# Designing a nanobody against a Halomonas DUF2170 protein

The target is a DUF2170 family protein from Halomonas, and the sequence used here may be just one domain of it.

Target sequence: MTSITSIKNDIAEHVMWNLDLQHDCIRITNDDEIDVYLAHHGHQIIIESLLFESDAVIDSASLNDHILRTHQLLPLSSVGIKNIGGVDYYIAFGALSSTSSSQDIIHEIDVLMSNIPKFVSAYSDHIRVGEPA

Its site combines a helical stretch, the loop that follows it and a neighbouring strand, and mixes hydrophobic patches with polar and acidic side chains. The binder is a 116-residue nanobody with the usual binding loops, CDR1, CDR2 and CDR3.

Starting binder: QVQLQESGGGLVQAGGSLRLSCVASGRISVFAINVWFRQAPGKERKFVAAIFDSRTDYAESVKGRFTISRDNAKNTVHLQMNSLKPEDTAVYYCHSLNLSTGERYWGKGTQVTVSS

Modelled complex:
Amino acid sequence: MTSITSIKNDIAEHVMWNLDLQHDCIRITNDDEIDVYLAHHGHQIIIESLLFESDAVIDSASLNDHILRTHQLLPLSSVGIKNIGGVDYYIAFGALSSTSSSQDIIHEIDVLMSNIPKFVSAYSDHIRVGEPA
Amino acid sequence: QVQLQESGGGLVQAGGSLRLSCVASGRISVFAINVWFRQAPGKERKFVAAIFDSRTDYAESVKGRFTISRDNAKNTVHLQMNSLKPEDTAVYYCHSLNLSTGERYWGKGTQVTVSS
């Protein structure tokens, strides 16, 4: 349960997801083309999904306040901002102890995937829809 | 890799209506902004309408006349065009932007011709 390859092998026996081992994470994709990235760093397993880049947001201060007041209403998943390749993204994520069972890891991923549409819907009023930049 | 295919174009008299459809090769992503653009002969491609989740926006020139909608069960985006004018004559293109990946997809276009 302590290596990324071991985690991949353990969960692959119990899921219908596409699992792709990358550099230092697992890309996990469901039938709705939702990607979740699993990484293992020391004492923690992190799962995360990219929602949208911060440049797509009309008023980031307003959205950030709303997120901070509401993201805990969905189970097991949180929302944050992560810089990836010089670009800030809003992400949905979950965190587990590195000692977590494969059953717990699978459950966390399943919940995150089910929460993604809910987060998008909950925050869509803050997304610029008109002519793309 | 998503493929987009437009249909529903044709010749129509001014004041008439057309309904364009854009069928995606797979499920429309929850991250997708779906957009209609149009390009008149010798002109630049111009924004017409966009839809994301339940939210829509329109170019001022089509507001009140055109309606964009999305049918997720059929993986289809529609553009209902009412009160058509000769100025609406163009090739209409379906476009999709995935907000999570930044990936962009284009259809091949469908011709709309509005005669006076």
């Amino acid at each position: 349960m302590t290596s990324i390859t071991s985690i991949k092998n353990d969960i692959a026996e119990h899921v219908m997801w596409n699992l792709d081992l990358q550099h230092d994470c697992i890309r996990i994709t469901n039938d709705d083309e939702i990607d979740v990235y699993l990484a293992h760093h020391g004492h923690q397993i992190i799962i995360e999904s990219l929602l949208f880049e911060s440049d797509a947001v009309i008023d980031s201060a307003s959205l950030n306040d709303h997120i901070l007041r509401t993201h805990q209403l969905l189970p097991l998943s949180s929302v944050g901002i992560k810089n990836i390749g010089g670009v800030d993204y809003y992400i949905a994520f979950g965190a587990l102890s590195s000692t977590s069972s494969s059953q717990d890891i699978i459950h966390e991923i399943d919940v995150l995937m089910s929460n993604i549409p809910k987060f998008v819907s909950a925050y869509s009023d803050h997304i610029r829809v008109g002519e793309p930049a | 890799q998503v493929q987009l295919q437009e249909s529903g174009g044709g010749l129509v008299q001014a004041g008439g209506s057309l309904r364009l459809s854009c069928v995606a090769s797979g499920r429309i992503s929850v991250f997708a902004i779906n957009v209609w653009f149009r390009q008149a002969p010798g002109k630049e491609r111009k924004f017409v309408a966009a839809i994301f989740d339940s939210r829509t926006d329109y170019a001022e020139s089509v507001k009140g006349r055109f309606t964009i909608s999305r049918d997720n069960a059929k993986n289809t985006v529609h553009l209902q065009m009412n009160s058509l004018k000769p100025e609406d004559t163009a090739v209409y293109y379906c476009h999709s932007l995935n907000l999570s990946t930044g990936e962009r997809y284009w259809g091949k276009g469908t011709q709309v011709t509005v005669s006076s």

Numbering runs sequentially along each chain and follows no antibody scheme. All structures and outcomes here are model predictions, so experiments could tell a different story.

Each round makes one or more swaps in the binder and compares the variant with the reference, the best design so far.

## CDR2 and the target's helix and loop

Round 1. Does swapping arginine 27 to asparagine, aspartate 53 to leucine and arginine 55 to phenylalanine loosen the binder's hold?

Prediction: Yes, the hold is greatly reduced, and no reliable pose emerges. In the reference, Arg27 in CDR1 forms a salt bridge with the target's Asp32. In CDR2, Asp53 hydrogen-bonds to the target's Ser124, and Arg55 to the backbone of Ser124 and Ile127. Leucine and phenylalanine side chains cannot make such bonds, and asparagine has no charge. Any of these losses could matter.

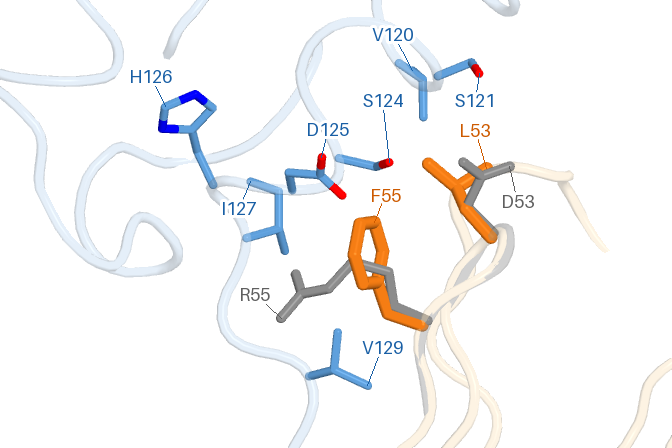
Arginine 55 to phenylalanine and aspartate 53 to leucine, overlaid on the reference pose near the target's Ser124 and Ile127, with old side chains gray, new ones orange and target residues blue. Only one of the repeated predictions is pictured each time, with dashes for its possible hydrogen bonds; the description keeps to bonds found in a majority of the models.

Round 2. Does the variant with alanine 50 to tyrosine, arginine 55 to tyrosine and threonine 56 to isoleucine bind less well than the reference?

Prediction: Yes, far less well, with no trustworthy pose. All three positions lie in CDR2 by the target's Val129, which Ala50 and Arg55 rest against and Thr56 only grazes. Larger groups may crowd this spot, and Arg55's backbone bonding is again at stake.

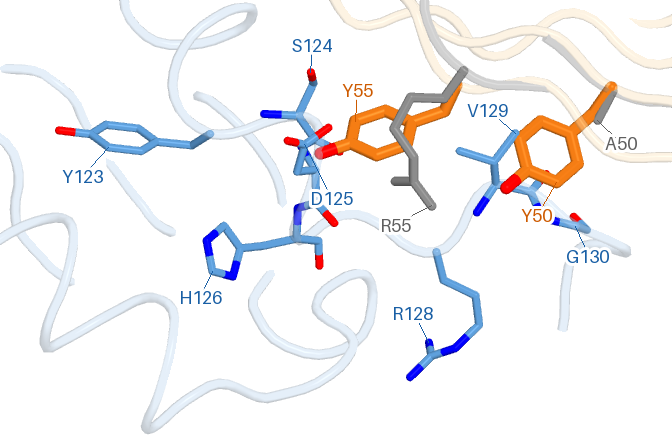
Arginine 55 to tyrosine and alanine 50 to tyrosine, overlaid on the reference pose near the target's Ser124, Asp125 and Val129.

Round 3. Does swapping phenylalanine 52 to histidine, arginine 55 to phenylalanine and serine 100 to leucine sacrifice binding strength?

Prediction: Yes, a great deal, and the pose is uncertain. The binder's Phe52, in CDR2, normally lies against the target's Val120, Ser124, Ile127 and Val129, a mostly hydrophobic surface that probably suits polar histidine less. Leucine also lacks the hydroxyl of CDR3's Ser100, which bonds to the backbone of the target's Leu50. With Arg55 gone too, the cause cannot be singled out.

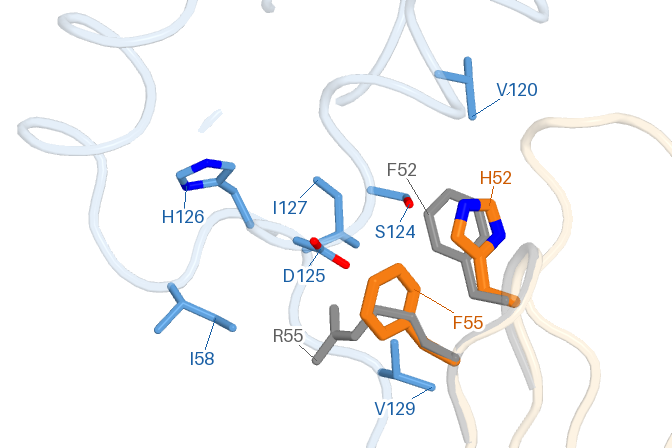
Phenylalanine 52 to histidine and arginine 55 to phenylalanine, overlaid on the reference pose near the target's Val120, Ile127 and Val129.

Round 4. Briefly, what do arginine 27 to asparagine and phenylalanine 52 to glutamate do to binding?

Prediction: They impair it severely, leaving no dependable pose. Burying a charge against the target's Val120 and Ile127 is likely to be costly, though the binder also gives up the charge that pairs with the target's Asp32.

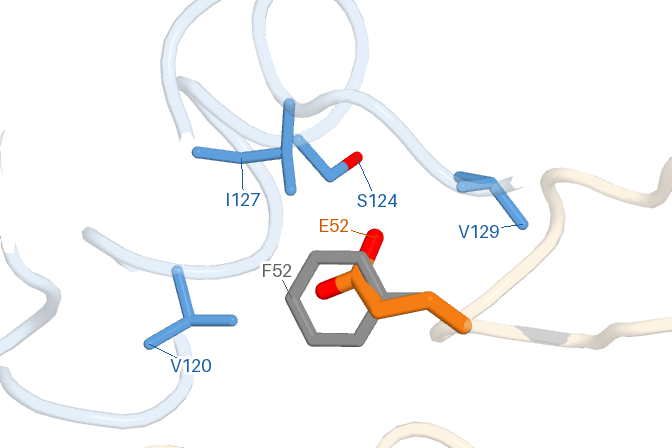
Phenylalanine 52 to glutamate, overlaid on the reference pose near the target's Val120, Ser124, Ile127 and Val129.

Round 5. Does swapping isoleucine 33 to alanine and phenylalanine 52 to leucine weaken the hold?

Prediction: Yes, the hold is reduced. Ala33 in CDR1 settles against the target's Val129, which isoleucine only brushed. Leu52 keeps most of the ring's partners but misses the target's Val120. Nearby, the binder's Asp53 lets go of Ser124, and its Arg55 of Val129. Despite some new packing elsewhere, this suggests that leucine fills the space less well.

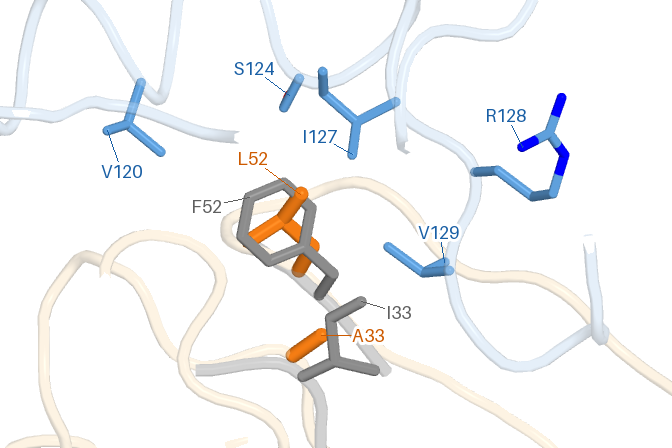
Phenylalanine 52 to leucine and isoleucine 33 to alanine, with the target's Val120, Ile127 and Val129.

Round 6. Does the variant with valine 30 to glutamate, phenylalanine 52 to tryptophan and leucine 99 to tyrosine bind less well?

Prediction: Yes, much less well, and it cannot be placed reliably. In the reference, Val30 in CDR1 touches the target's Pro117, and Leu99 in CDR3 touches the target's own Phe52. The swaps bring charge to one hydrophobic contact and bulk to the others, and either could be disruptive.

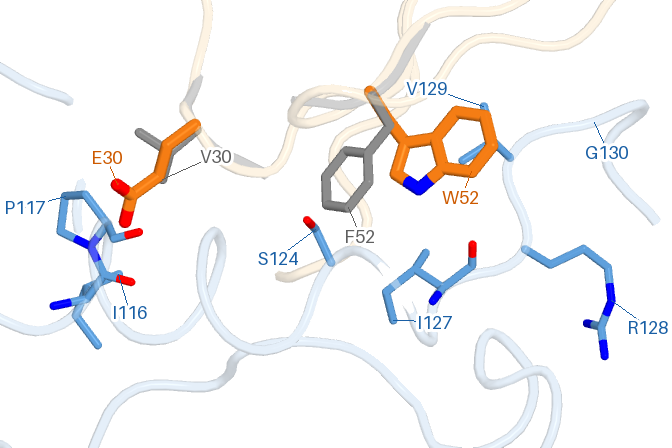
Phenylalanine 52 to tryptophan and valine 30 to glutamate, overlaid on the reference pose near the target's Pro117, Ile127 and Val129.

## CDR3 and the target's strands

Round 7. Does swapping leucine 97 to tyrosine sacrifice binding strength?

Prediction: No, strength improves, and this variant becomes the reference. Neither side chain at this CDR3 position touches the target consistently, so the contacts do not explain the result.

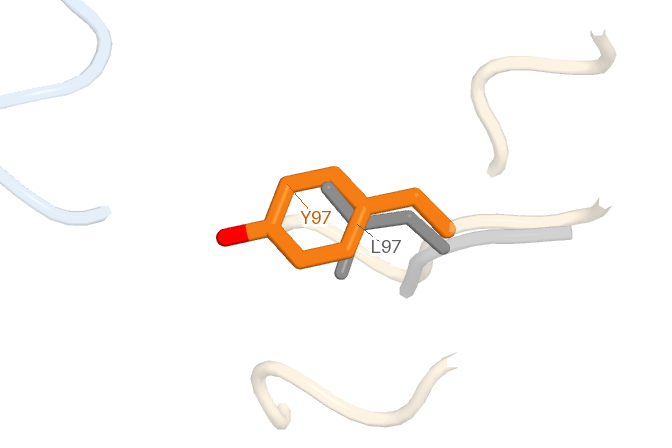
Leucine 97 to tyrosine, with no target residue near enough to draw.

Round 8. In short, how do aspartate 57 to asparagine, tyrosine 97 to arginine and glycine 102 to arginine affect binding?

Prediction: They improve it, and all three enter the reference. In CDR2, Asp57 lay against the target's Gly130, whereas Asn57 packs against Val129 and hydrogen-bonds to its backbone. Unlike aspartate, an amide can donate such a bond.

In CDR3, Gly102 made no lasting contact, but Arg102 reaches the target's Tyr89 and forms a salt bridge with Glu53. Arg97 just brushes that glutamate. Positive charge plausibly suits this acidic spot, though the swaps share the credit.

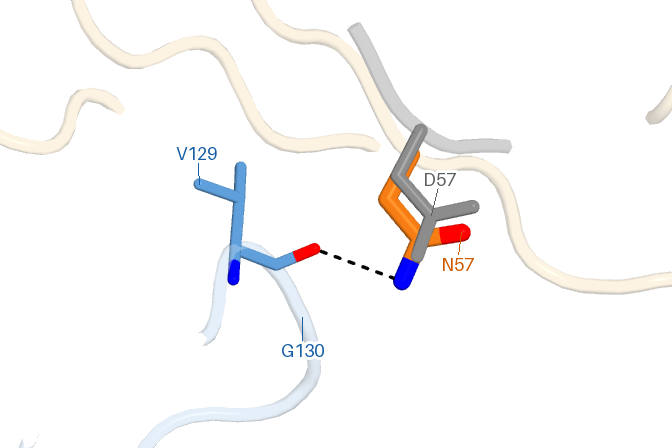
Aspartate 57 to asparagine, with the target's Val129 and Gly130.

Round 9. Does swapping valine 35 to methionine and leucine 99 to arginine reduce the binder's grip?

Prediction: Yes, the grip is reduced. Met35 in CDR1 skims the target's Gly130, where valine had no regular contact. Arg99 meets the target's Phe52, as leucine did, but finds no acidic partner. An unpaired charge beside a hydrophobic ring may be the cost.

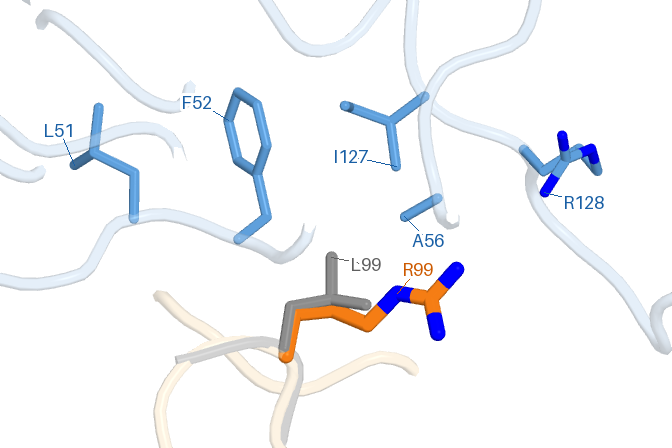
Leucine 99 to arginine, with the target's Leu51, Phe52 and Ala56.

## CDR1 and the loops beside it

Round 10. Does the variant with arginine 27 to isoleucine, phenylalanine 31 to leucine and leucine 99 to phenylalanine bind less well than the reference?

Prediction: Yes, less well. Leu31 keeps the ring's contacts with the target's Leu51, Ile116 and Val120, and Phe99 extends from the target's Phe52 to Ala56 and Ile127. Ile27, however, lies against the target's Asp32 and Glu33 with no charge to offer. The lost salt bridge may outweigh the extra packing.

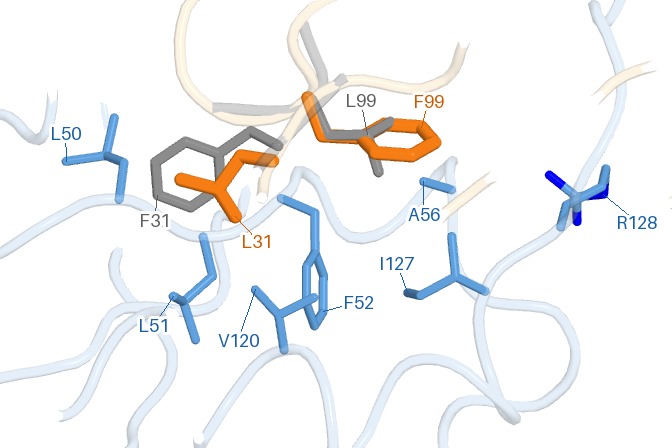
Leucine 99 to phenylalanine and phenylalanine 31 to leucine, with the target's Leu51, Phe52 and Val120.

Round 11. Does swapping valine 30 to methionine, isoleucine 33 to valine and serine 100 to histidine cost binding strength?

Prediction: Yes, a large amount. Met30 still meets the target's Pro117, and His100 still bonds to the backbone of Leu50. Position 33 loses a faint touch on the target's Arg128, and the binder's Asp53 no longer packs against Ser124. These small changes do not account for so large a predicted drop.

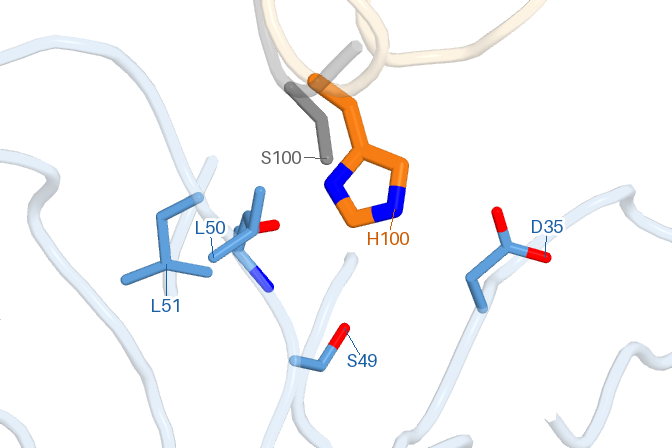
Serine 100 to histidine, with the target's Ser49, Leu50 and Leu51.

## Around the target's Ser124

Round 12. Briefly, what do phenylalanine 52 to asparagine, aspartate 53 to glutamate and arginine 104 to lysine mean for binding?

Prediction: They impair it greatly. Asn52 gives up the hydrophobic surface and only grazes the target's Ser124. Glu53, though still acidic, loses aspartate's contacts with the target's Ser121 and Ser124, and Lys104 in CDR3 loses a light touch on Pro132. The binder's Ser54 gains a bond to Ser124, but its Asn57 loses the one to Val129. CDR2 appears to depend on side chains of the right shape.

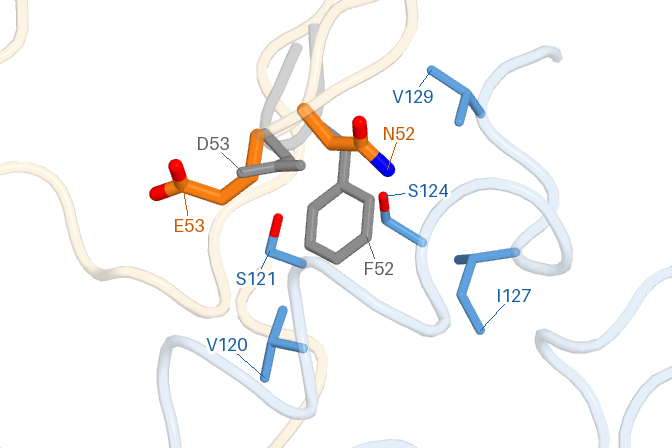
Phenylalanine 52 to asparagine and aspartate 53 to glutamate, with the target's Val120, Ser121 and Ser124.

Round 13. Does swapping arginine 27 to glutamate and aspartate 53 to threonine loosen the hold?

Prediction: Yes, the hold is weaker. Glu27 puts a negative charge beside the target's Asp32, probably turning attraction into repulsion. Thr53 preserves the hydrogen bond to the target's Ser124 but no longer reaches Ser121, so both swaps may contribute.

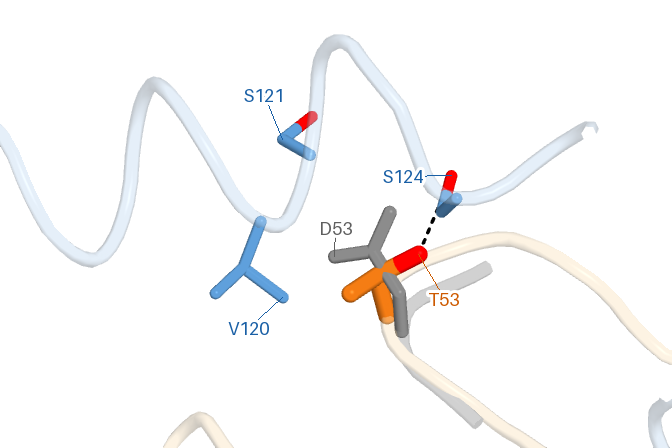
Aspartate 53 to threonine, with the target's Val120, Ser121 and Ser124.

Round 14. Does the phenylalanine 52 to valine variant bind less well than the reference?

Prediction: Yes, far less well. Valine is hydrophobic but short, and keeps none of the ring's contacts. The binder's Arg55 also loses its bonds to the backbone of the target's Ser124 and Ile127, and Asp53 stops packing against Ser124. Because this swap stands alone, it suggests that the ring both fills the surface and positions its CDR2 neighbours.

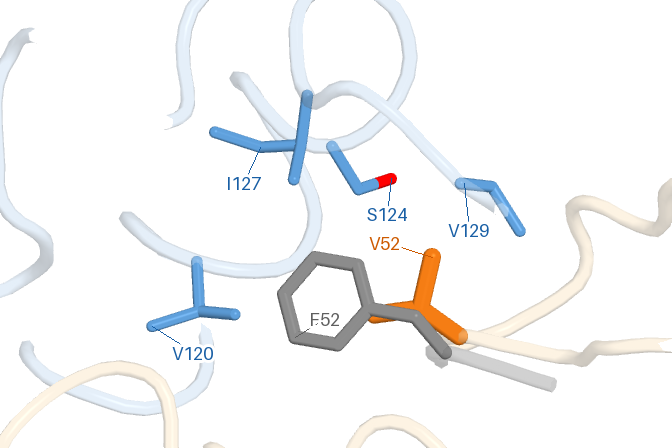
Phenylalanine 52 to valine, with the target's Val120, Ser124, Ile127 and Val129.

Round 15. Does swapping phenylalanine 31 to histidine and serine 54 to tyrosine sacrifice binding strength?

Prediction: No, strength improves, and both swaps join the reference. His31 keeps the target's Leu51 but loses Ile116 and Val120. Ser54 in CDR2 had no stable contact, whereas Tyr54 packs against the target's Asp125 and hydrogen-bonds to it and to Ser124.

The binder's Asp53 also gains a bond to Ser121, and its Leu99 and Arg102 reach Ala56 and Val87, although Ser100 loses its backbone bond. Tyrosine's reach and hydroxyl offer a plausible explanation, but neither swap is tested alone.

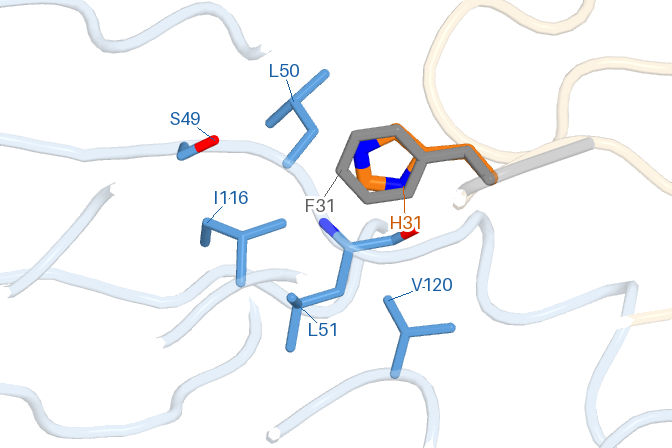
Phenylalanine 31 to histidine, with the target's Leu51, Ile116 and Val120.

## Around the target's Arg128 and Glu53

Round 16. In short, how do isoleucine 33 to arginine, arginine 97 to tyrosine and serine 100 to alanine affect binding?

Prediction: They have essentially no effect, and the reference stays. Arg33 turns glancing contacts into packing against the target's Val129 and a bond to the backbone of Arg128, while the binder's Asn57 loses its backbone bond. Tyr97 replaces the salt bridge that Arg97 now makes to the target's Glu53 with a hydrogen bond. Ala100 rests against the target's Leu50, as serine does. Gains and losses may cancel.

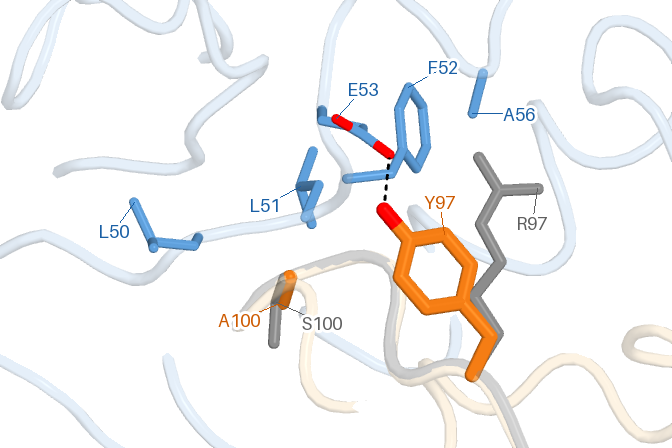
Serine 100 to alanine and arginine 97 to tyrosine, with the target's Leu50 and Glu53.

## What this target wants from a binder

The best design comes from round 15 and carries His31, Tyr54, Asn57, Arg97 and Arg102. It is predicted to bind far better than the start, with a confidently modelled interface.

Final binder: QVQLQESGGGLVQAGGSLRLSCVASGRISVHAINVWFRQAPGKERKFVAAIFDYRTNYAESVKGRFTISRDNAKNTVHLQMNSLKPEDTAVYYCHSRNLSTRERYWGKGTQVTVSS

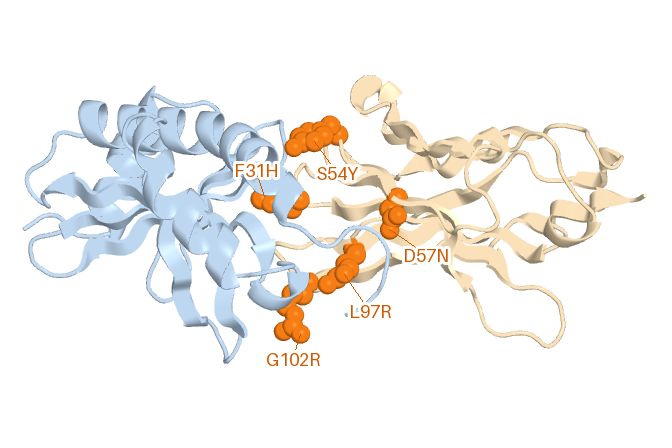
The whole final complex, with the target pale blue, the binder pale orange and side chains that differ from the start as orange spheres.

The predictions favor phenylalanine at binder position 52, covering the target's Val120, Ile127 and Val129. Every variant that replaces it fares worse, though only valine is tried alone. Around it they favor hydrogen-bonding side chains: Asp53 for the target's Ser121 and Ser124, Tyr54 for Ser124 and Asp125, and Arg55 and Asn57 for the backbone.

They also favor positive charge facing the target's acids, with Arg27 at Asp32 and Arg102 at Glu53. Arg97 joins the latter, although a variant with tyrosine there does about as well. Val30 and Leu99 supply modest hydrophobic contacts, and position 31 can accept histidine, at least alongside Tyr54.

The predictions argue against shrinking or charging binder position 52, putting an aromatic ring at 55, or placing an acid at 27. Most of this evidence comes from combined swaps, so the advice is firmest for keeping Phe52.